Side-chain recognition between a nanobody and a TetR-type regulator

Target sequence: MIEQFRNQELAQLHSRMNYDDILKFFAGMIEFMIREKILKKGNPELMAAQLALPVTAWINLCDREPSREEEAMGLIEKHVKQFFEIYKR

Starting nanobody sequence: QVQLQESGGGTVQPGGSLKLSCSAAPERISSFYLMGWFRQAPGQEREFVAGILLLFSVPYYADSVKGRFTISRDNAMNAVYLQMNSVKAEDTAVYYCAASTNRKPSLDPSSFAYWGQGTQVTVSS

In silico complex, binder last:
Amino acid sequence: MIEQFRNQELAQLHSRMNYDDILKFFAGMIEFMIREKILKKGNPELMAAQLALPVTAWINLCDREPSREEEAMGLIEKHVKQFFEIYKR
Amino acid sequence: QVQLQESGGGTVQPGGSLKLSCSAAPERISSFYLMGWFRQAPGQEREFVAGILLLFSVPYYADSVKGRFTISRDNAMNAVYLQMNSVKAEDTAVYYCAASTNRKPSLDPSSFAYWGQGTQVTVSS
């Protein structure tokens, strides 16, 4: 069961890692979740892109427009929840 | 130096409940990718019980405990919990908290760099 996502942890990950490393990290996590039957079978690299790239874009929005931080973090939360609802096994 | 400390172990009757805690210091649990619980009965290998992917707060369980045990996190307390319900004699073991910064998650104990000292859970009539 997917319980709760923390936007601050995700933002910290993006600040520590370059783009390619972020995608590889998410793909590894998704591959693990598929192997453990948490997620439906699929292409881990494409699922990682679907999960991570919108998050990256919204984190960049926060950096450019700090007054929109609440909006961006809300979108990240909704996106991640929907991703897991779509792909959960 | 990361320190994981378990608490909450003890004796419980079959069918009963017990809650284990694992606190981390000085690091926040958010610095780990994966935290979880392993257990080891005498003469047996250490086996996976439950884990949580911290970035997504996604729990996962060994088949033997699914539906009976629940793993959760509490960021304010900087801790991960294992709620053990409907316990059975076969749940008797030393329970270890473990954490990983390995970017490739695995259930193999060797993939976890950080371990607590263990807390004994005994299920007896």

The target was a bacterial transcriptional regulator containing a Firmicutes-type TetR C-terminal domain, and the sequence may represent just one domain. The site was largely helical, with a hydrophobic surface including Leu13, Phe25, Phe26, Met29, Phe32, Met33 and Phe84, and charged residues such as Glu9 and Glu36. The binder initially covered it with Ser30 and Tyr33 of CDR1; Leu53, Leu55, Phe56, Val58 and Tyr60 of CDR2; and Arg103, Pro105 and Leu107 of CDR3. Its framework Arg73 formed a salt bridge with target Glu9.

None of these binders was made or assayed; all structures and binding effects were computed. Numbering runs sequentially along each chain, without an antibody scheme. Each candidate was built on, and compared with, the best design so far, called the baseline.

1. S57N with V58S was predicted to reduce target engagement. In the binder's CDR2, Ser57 had held no steady contact, while Val58 had rested against target Phe84. The candidate could not be placed reliably. Exchanging a nonpolar group for a hydroxyl beside an aromatic ring was a plausible cost, though inseparable from the change at 57.

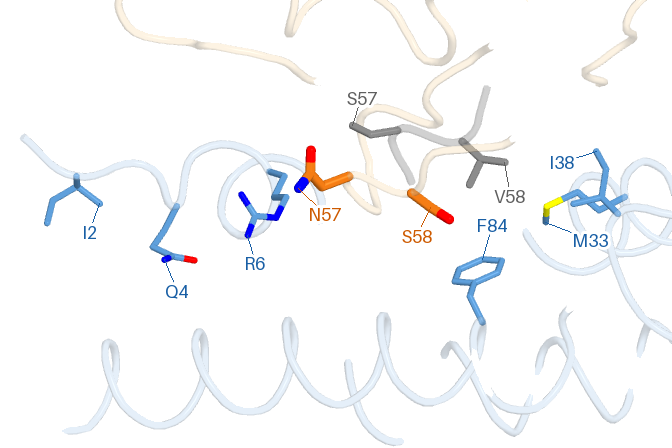
S57N and V58S near target Gln4, Met33 and Phe84, with old side chains gray, new ones orange and target residues blue. These views use one predicted model apiece and draw its polar contacts as dashes; the description keeps to bonds found in a majority of the models.

2. L55F with S57Q was a predicted setback. Binder Leu55 had nestled among target Glu9, Leu10, Leu13, Phe25 and Phe26. A rigid ring may have fitted that space less well, but no dependable binding mode emerged to show this or to reveal the glutamine's role.

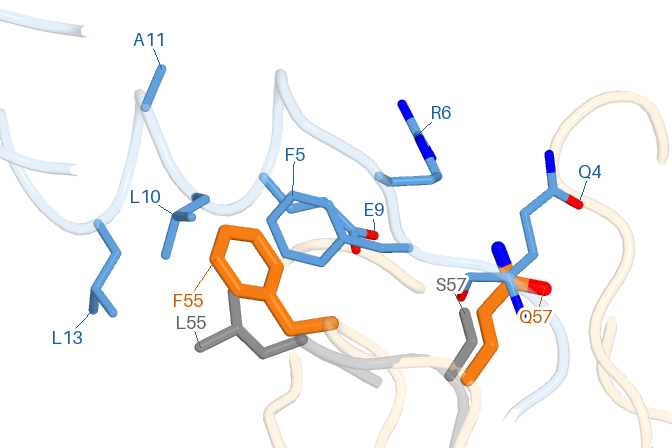
L55F and S57Q laid onto the baseline pose, near target Gln4, Glu9, Leu10 and Leu13.

3. Under L55F with F56I, interaction was expected to be disfavoured. Binder Phe56 had lain against target Phe26, Met29, Leu51 and Phe84. Both positions stayed hydrophobic, yet the pose became uncertain, suggesting that side-chain shape mattered here as well as nonpolar character.

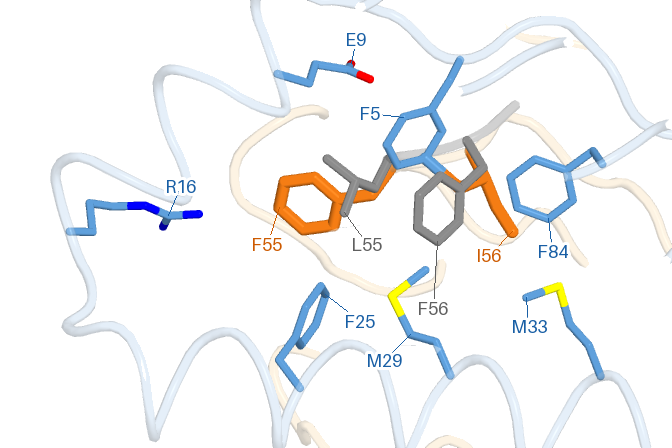
L55F and F56I among target Phe5, Phe25, Met29 and Phe84.

4. L55S with R103E likely disfavoured complex formation. Serine offered little to replace the hydrophobic packing of binder Leu55, and glutamate shortened and reversed the charge of a CDR3 side chain that had leaned on target Phe25. Either could have contributed, and the arrangement of the complex remained unresolved.

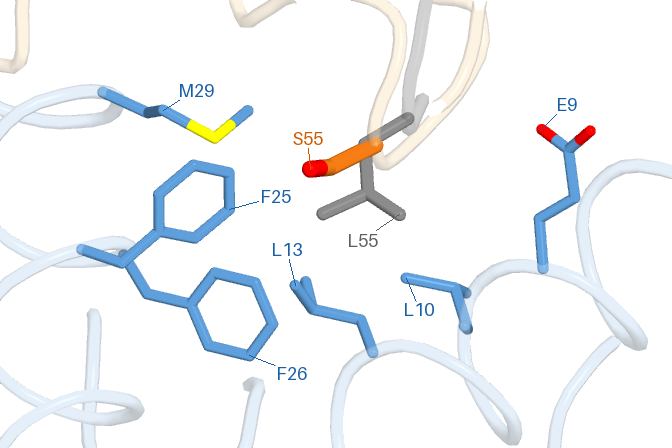
L55S beside target Leu10, Leu13, Phe25 and Phe26.

5. For L55W with R103Y, the predicted verdict was neutral, and the baseline stood. Binder Trp55 kept target Glu9, Leu13 and Phe25 but lost Leu10 and Phe26, while binder Tyr103 met target Lys24 as well as Phe25. Both rings were accommodated, although opposing effects may have cancelled.

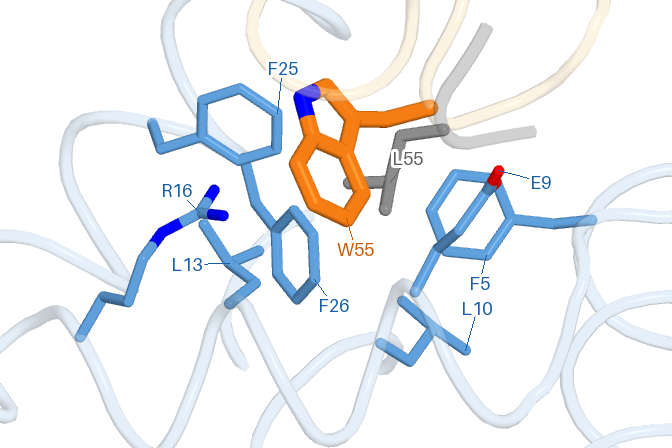
L55W beside target Glu9, Leu13, Phe25 and Phe26.

6. L55I, S57R and L107N together lowered predicted engagement. They moved the branch point of binder residue 55, added a charge at 57 and removed the leucine that had touched target Phe32 and Glu36. Without a credible pose, the cause could not be assigned.

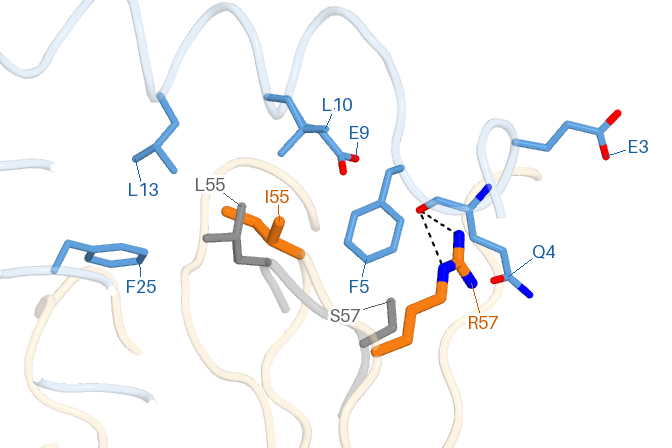
L55I and S57R near target Glu3, Gln4, Leu10 and Leu13.

7. R103Y with L107R was a predicted improvement and became the baseline. Binder Tyr103 lay on target Phe25, as the arginine had, but now offered an aromatic partner. Binder Arg107 traded packing on target Phe32 and Glu36 for a salt bridge with Glu36. These matches apparently outweighed lost contacts between binder Leu53 and target Phe32, and between binder Tyr60 and target Ile38.

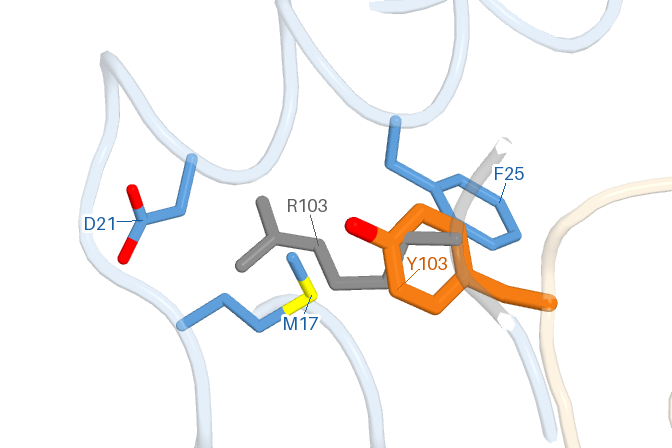
R103Y near target Met17, Asp21 and Phe25.

8. Under S31G with F56G, interaction was predicted to be strongly disfavoured. Binder Ser31 had lacked a steady partner, whereas Phe56 had filled the space among target Phe26, Met29, Leu51, Val80 and Phe84. No trustworthy pose was found. Removal of the ring was the likelier cause, though both glycines could have loosened their loops.

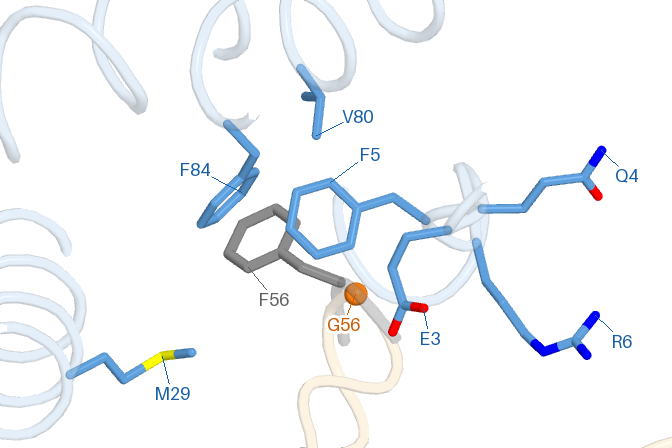
F56G near target Phe5, Met29, Val80 and Phe84.

9. P105G with P109E likely favoured complex formation, and both were carried forward. Binder Pro105 had pressed on target Met29 and Phe32, while Gly105 only grazed Phe32 and Arg35; position 109 had no stable contact in either form. Binder Leu34 and Leu53 gained target Phe32, and binder Tyr60 gained target Glu36, although binder Ser30 and Leu55 left target Glu9. Removing the prolines may have let CDR3 settle differently.

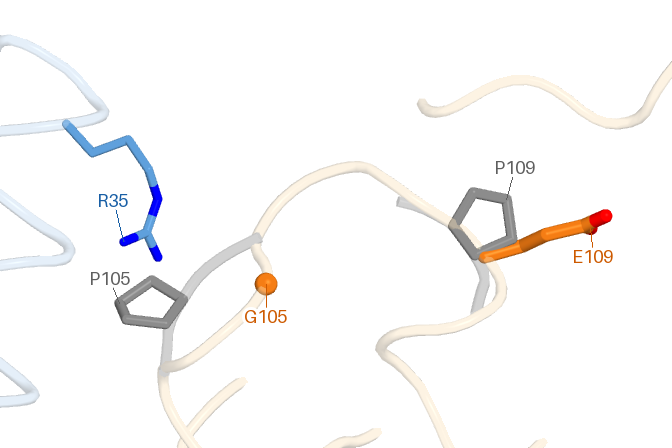
P105G and P109E with target Arg35, the old binder laid onto the new pose.

10. For F32L, L54W and D108S, the predicted verdict was a gain, giving a new baseline. Binder positions 32 and 108 had no lasting contact before or after, and Trp54 merely brushed target Glu9. The backbone of binder Asn75 gained a hydrogen bond to target Arg6, but binder Arg73 approached that like charge, and binder Leu55 lost target Phe25. These contacts did not clearly explain the gain.

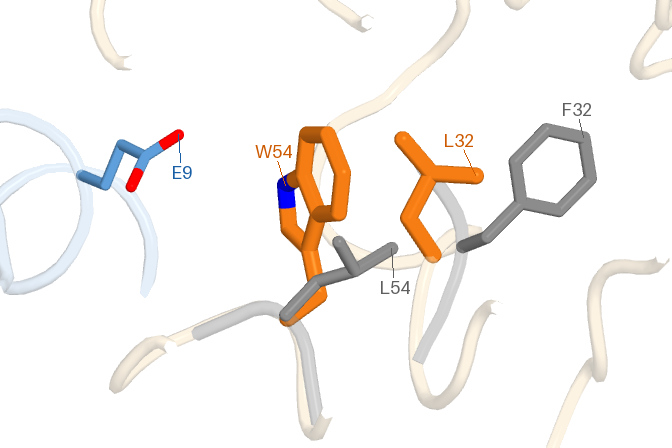
L54W and F32L, shown with target Glu9.

11. Y103R with G105P, restoring two original residues, reduced predicted engagement. Binder Tyr103 had by now covered target Phe25, Gly28 and Met29, with its backbone hydrogen-bonded to Arg35; the arginine reached only Met17 and Phe25. Binder Pro105 regained target Met29 and Phe32, but binder Lys104 lost its backbone bond to target Arg35. The proline's packing seemingly could not repay what its neighbours gave up.

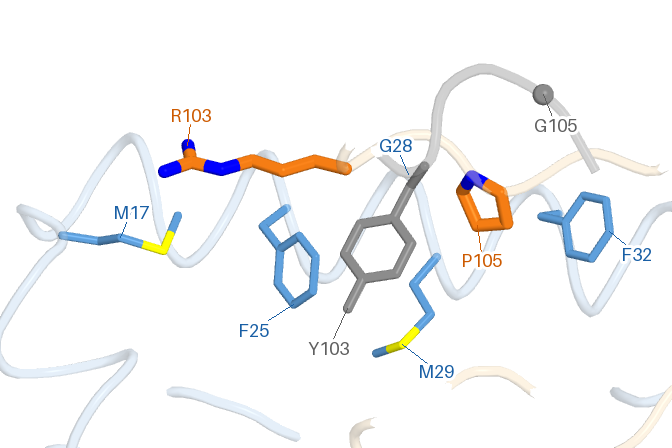
Y103R and G105P near target Met17, Phe25, Met29 and Phe32, the old binder laid onto the new pose.

12. Y33E, L34K and L55W amounted to a large predicted setback. Binder Glu33 stayed against target Phe25, Lys34 lost the leucine's contact with target Phe32, and Trp55 exchanged target Phe26 for Phe25 and Met29. Since tryptophan had been tolerated in candidate 5, suspicion fell on the two CDR1 charges beside an aromatic surface, although the background had also changed.

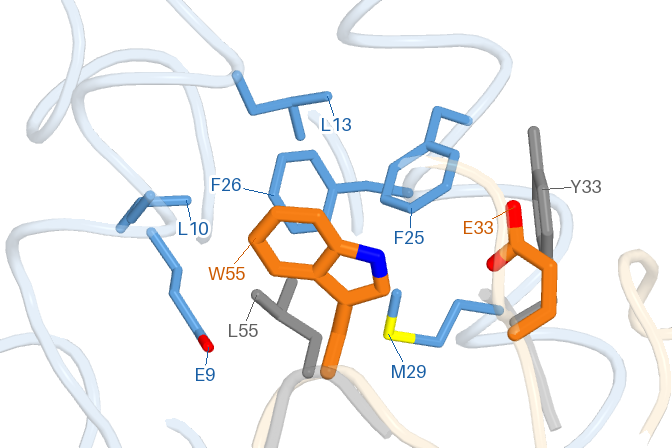
L55W and Y33E near target Leu13, Phe25, Phe26 and Met29.

13. Under Y103R with K104R, interaction was expected to be strongly disfavoured. Binder Arg103 retained only target Phe25, and Arg104 made no persistent contact. Both backbone bonds to target Arg35 disappeared, as did the hydrogen bond from binder Ser106 to target Glu36. Preserving the charge at 104 did not preserve these bonds, which probably depended on loop geometry.

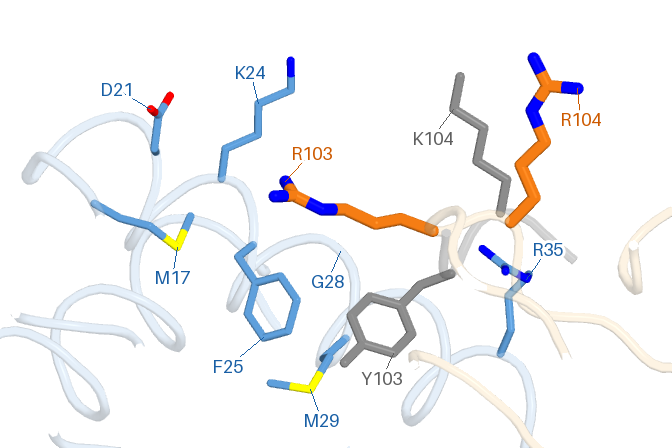
Y103R and K104R near target Phe25, Gly28, Met29 and Arg35.

14. F56I with S106G likely disfavoured complex formation by a wide margin. Binder Ile56 kept target Phe5, Met29 and Phe84 and added Met33, but relinquished Ile2, Phe26 and Val80. Binder Gly106 had no hydroxyl to bond with target Glu36 and scarcely reached Phe32. A less completely filled hollow and a missing polar contact were both plausible costs.

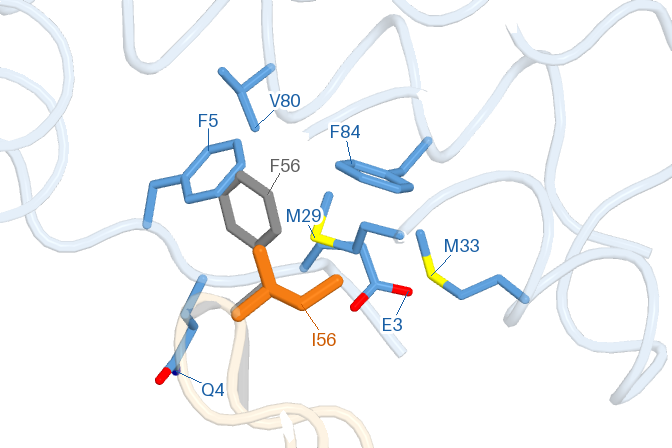
F56I among target Phe5, Met29, Met33, Val80 and Phe84.

15. For Y103Q with R107G, the predicted verdict was a heavy loss. The substitutions removed both the binder's ring over target Phe25, Gly28 and Met29 and its salt bridge partner for target Glu36. The candidate had no well-defined pose, consistent with CDR3 losing its hold at two points.

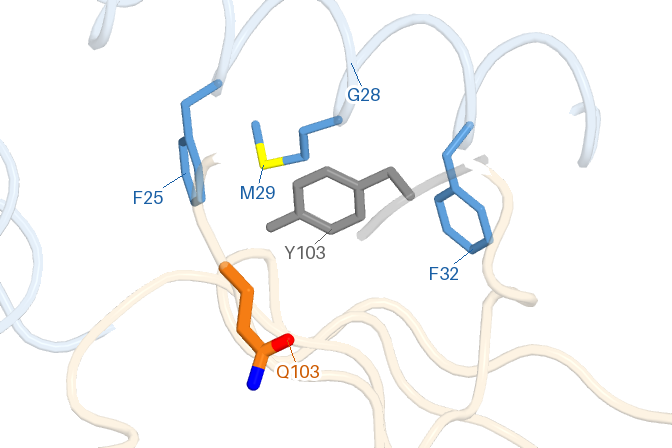
Y103Q laid onto the baseline pose, beside target Phe25, Gly28, Met29 and Phe32.

16. S57N with Y103P sharply reduced predicted engagement. Binder Ser57 had been hydrogen-bonded to the backbone of target Gln4, a residue the asparagine only skimmed. Binder Pro103 kept target Phe25 and Met29 but lost Gly28 and the bond to Arg35. Some nonpolar contact thus survived, but apparently too little to offset the missing hydrogen bonds.

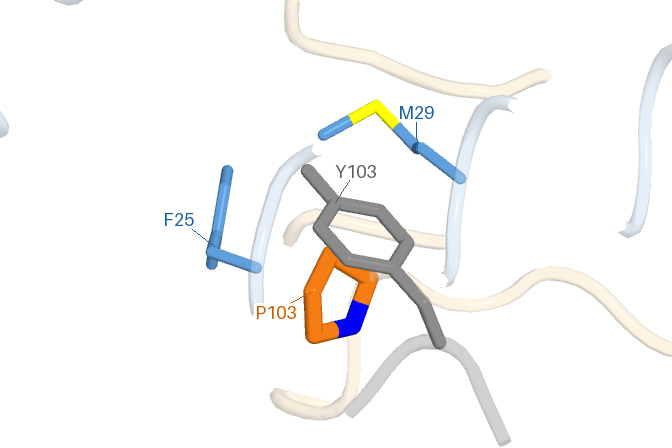
Y103P beside target Phe25 and Met29, the old binder laid onto the new pose.

17. S30L with Y103H was a major predicted setback. Binder Leu30 reached target Arg16, where serine had made no regular contact. Binder His103 lay against target Lys24 and Gly28, giving up Phe25 and Met29, and both backbone bonds to target Arg35 were lost. The smaller, more polar ring seemed a poor substitute for tyrosine, though its effect was not isolated.

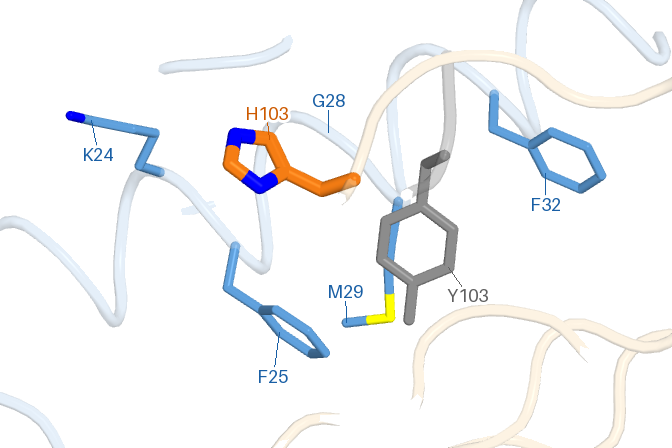
Y103H near target Lys24, Phe25, Gly28 and Met29.

18. Under L34Y with S106G, interaction was predicted to be strongly disfavoured. Binder Tyr34 kept the contact with target Phe32, but Gly106 again forfeited the bond to target Glu36. Binder Tyr33 gained a hydrogen bond to the backbone of target Phe25, while binder Tyr103 lost that residue and binder Leu53 lost target Phe32. The parallel with candidate 14 implicated the missing serine without proving it responsible.

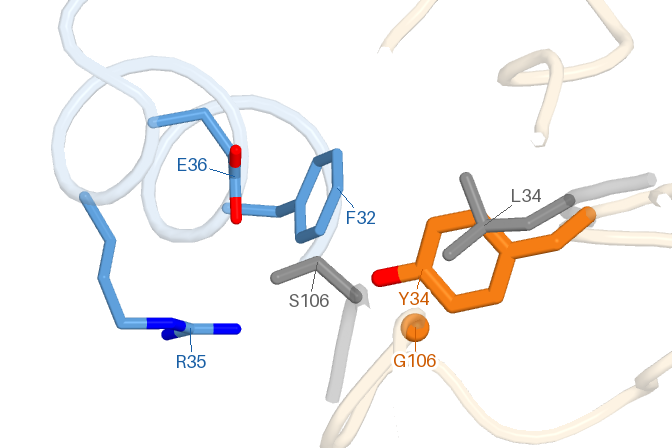
S106G and L34Y near target Phe32, Arg35 and Glu36.

The best design overall was candidate 10, carrying F32L, L54W, R103Y, P105G, L107R, D108S and P109E. It was predicted to bind far better than the starting nanobody, with moderate confidence in the modelled interface.

Final nanobody sequence: QVQLQESGGGTVQPGGSLKLSCSAAPERISSLYLMGWFRQAPGQEREFVAGILWLFSVPYYADSVKGRFTISRDNAMNAVYLQMNSVKAEDTAVYYCAASTNYKGSRSESSFAYWGQGTQVTVSS

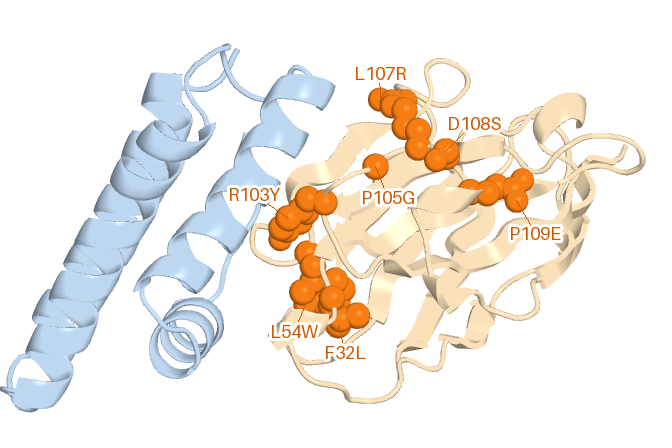
The final complex, with the target pale blue, the binder pale orange and side chains differing from the start as orange spheres.

The predictions favoured a hydrophobic centre with well-placed polar partners at its edges, although every candidate combined substitutions, so individual preferences remained inferences. In CDR2, binder Phe56 supplied a large ring against target Ile2, Phe5, Phe26, Met29, Val80 and Phe84, supported by leucines at 53 and 55. Tryptophan was tolerated at 55 in one setting only. A small hydroxyl at binder 57 suited the backbone of target Gln4, and binder Arg73 paired with target Glu9. In CDR1, uncharged, hydrophobic side chains at 33 and 34 suited target Phe25 and Phe32.

In CDR3, the predictions favoured tyrosine at 103 over target Phe25, Gly28 and Met29, and glycine at 105, in a loop that presented the backbone of 103 and 104 to target Arg35. Target Glu36 was best served by a hydroxyl at binder 106 and a positive charge at 107. The changes to avoid were shrinking Phe56, replacing Tyr103, putting charges at 33 and 34, and stripping away the side chains that met target Glu36.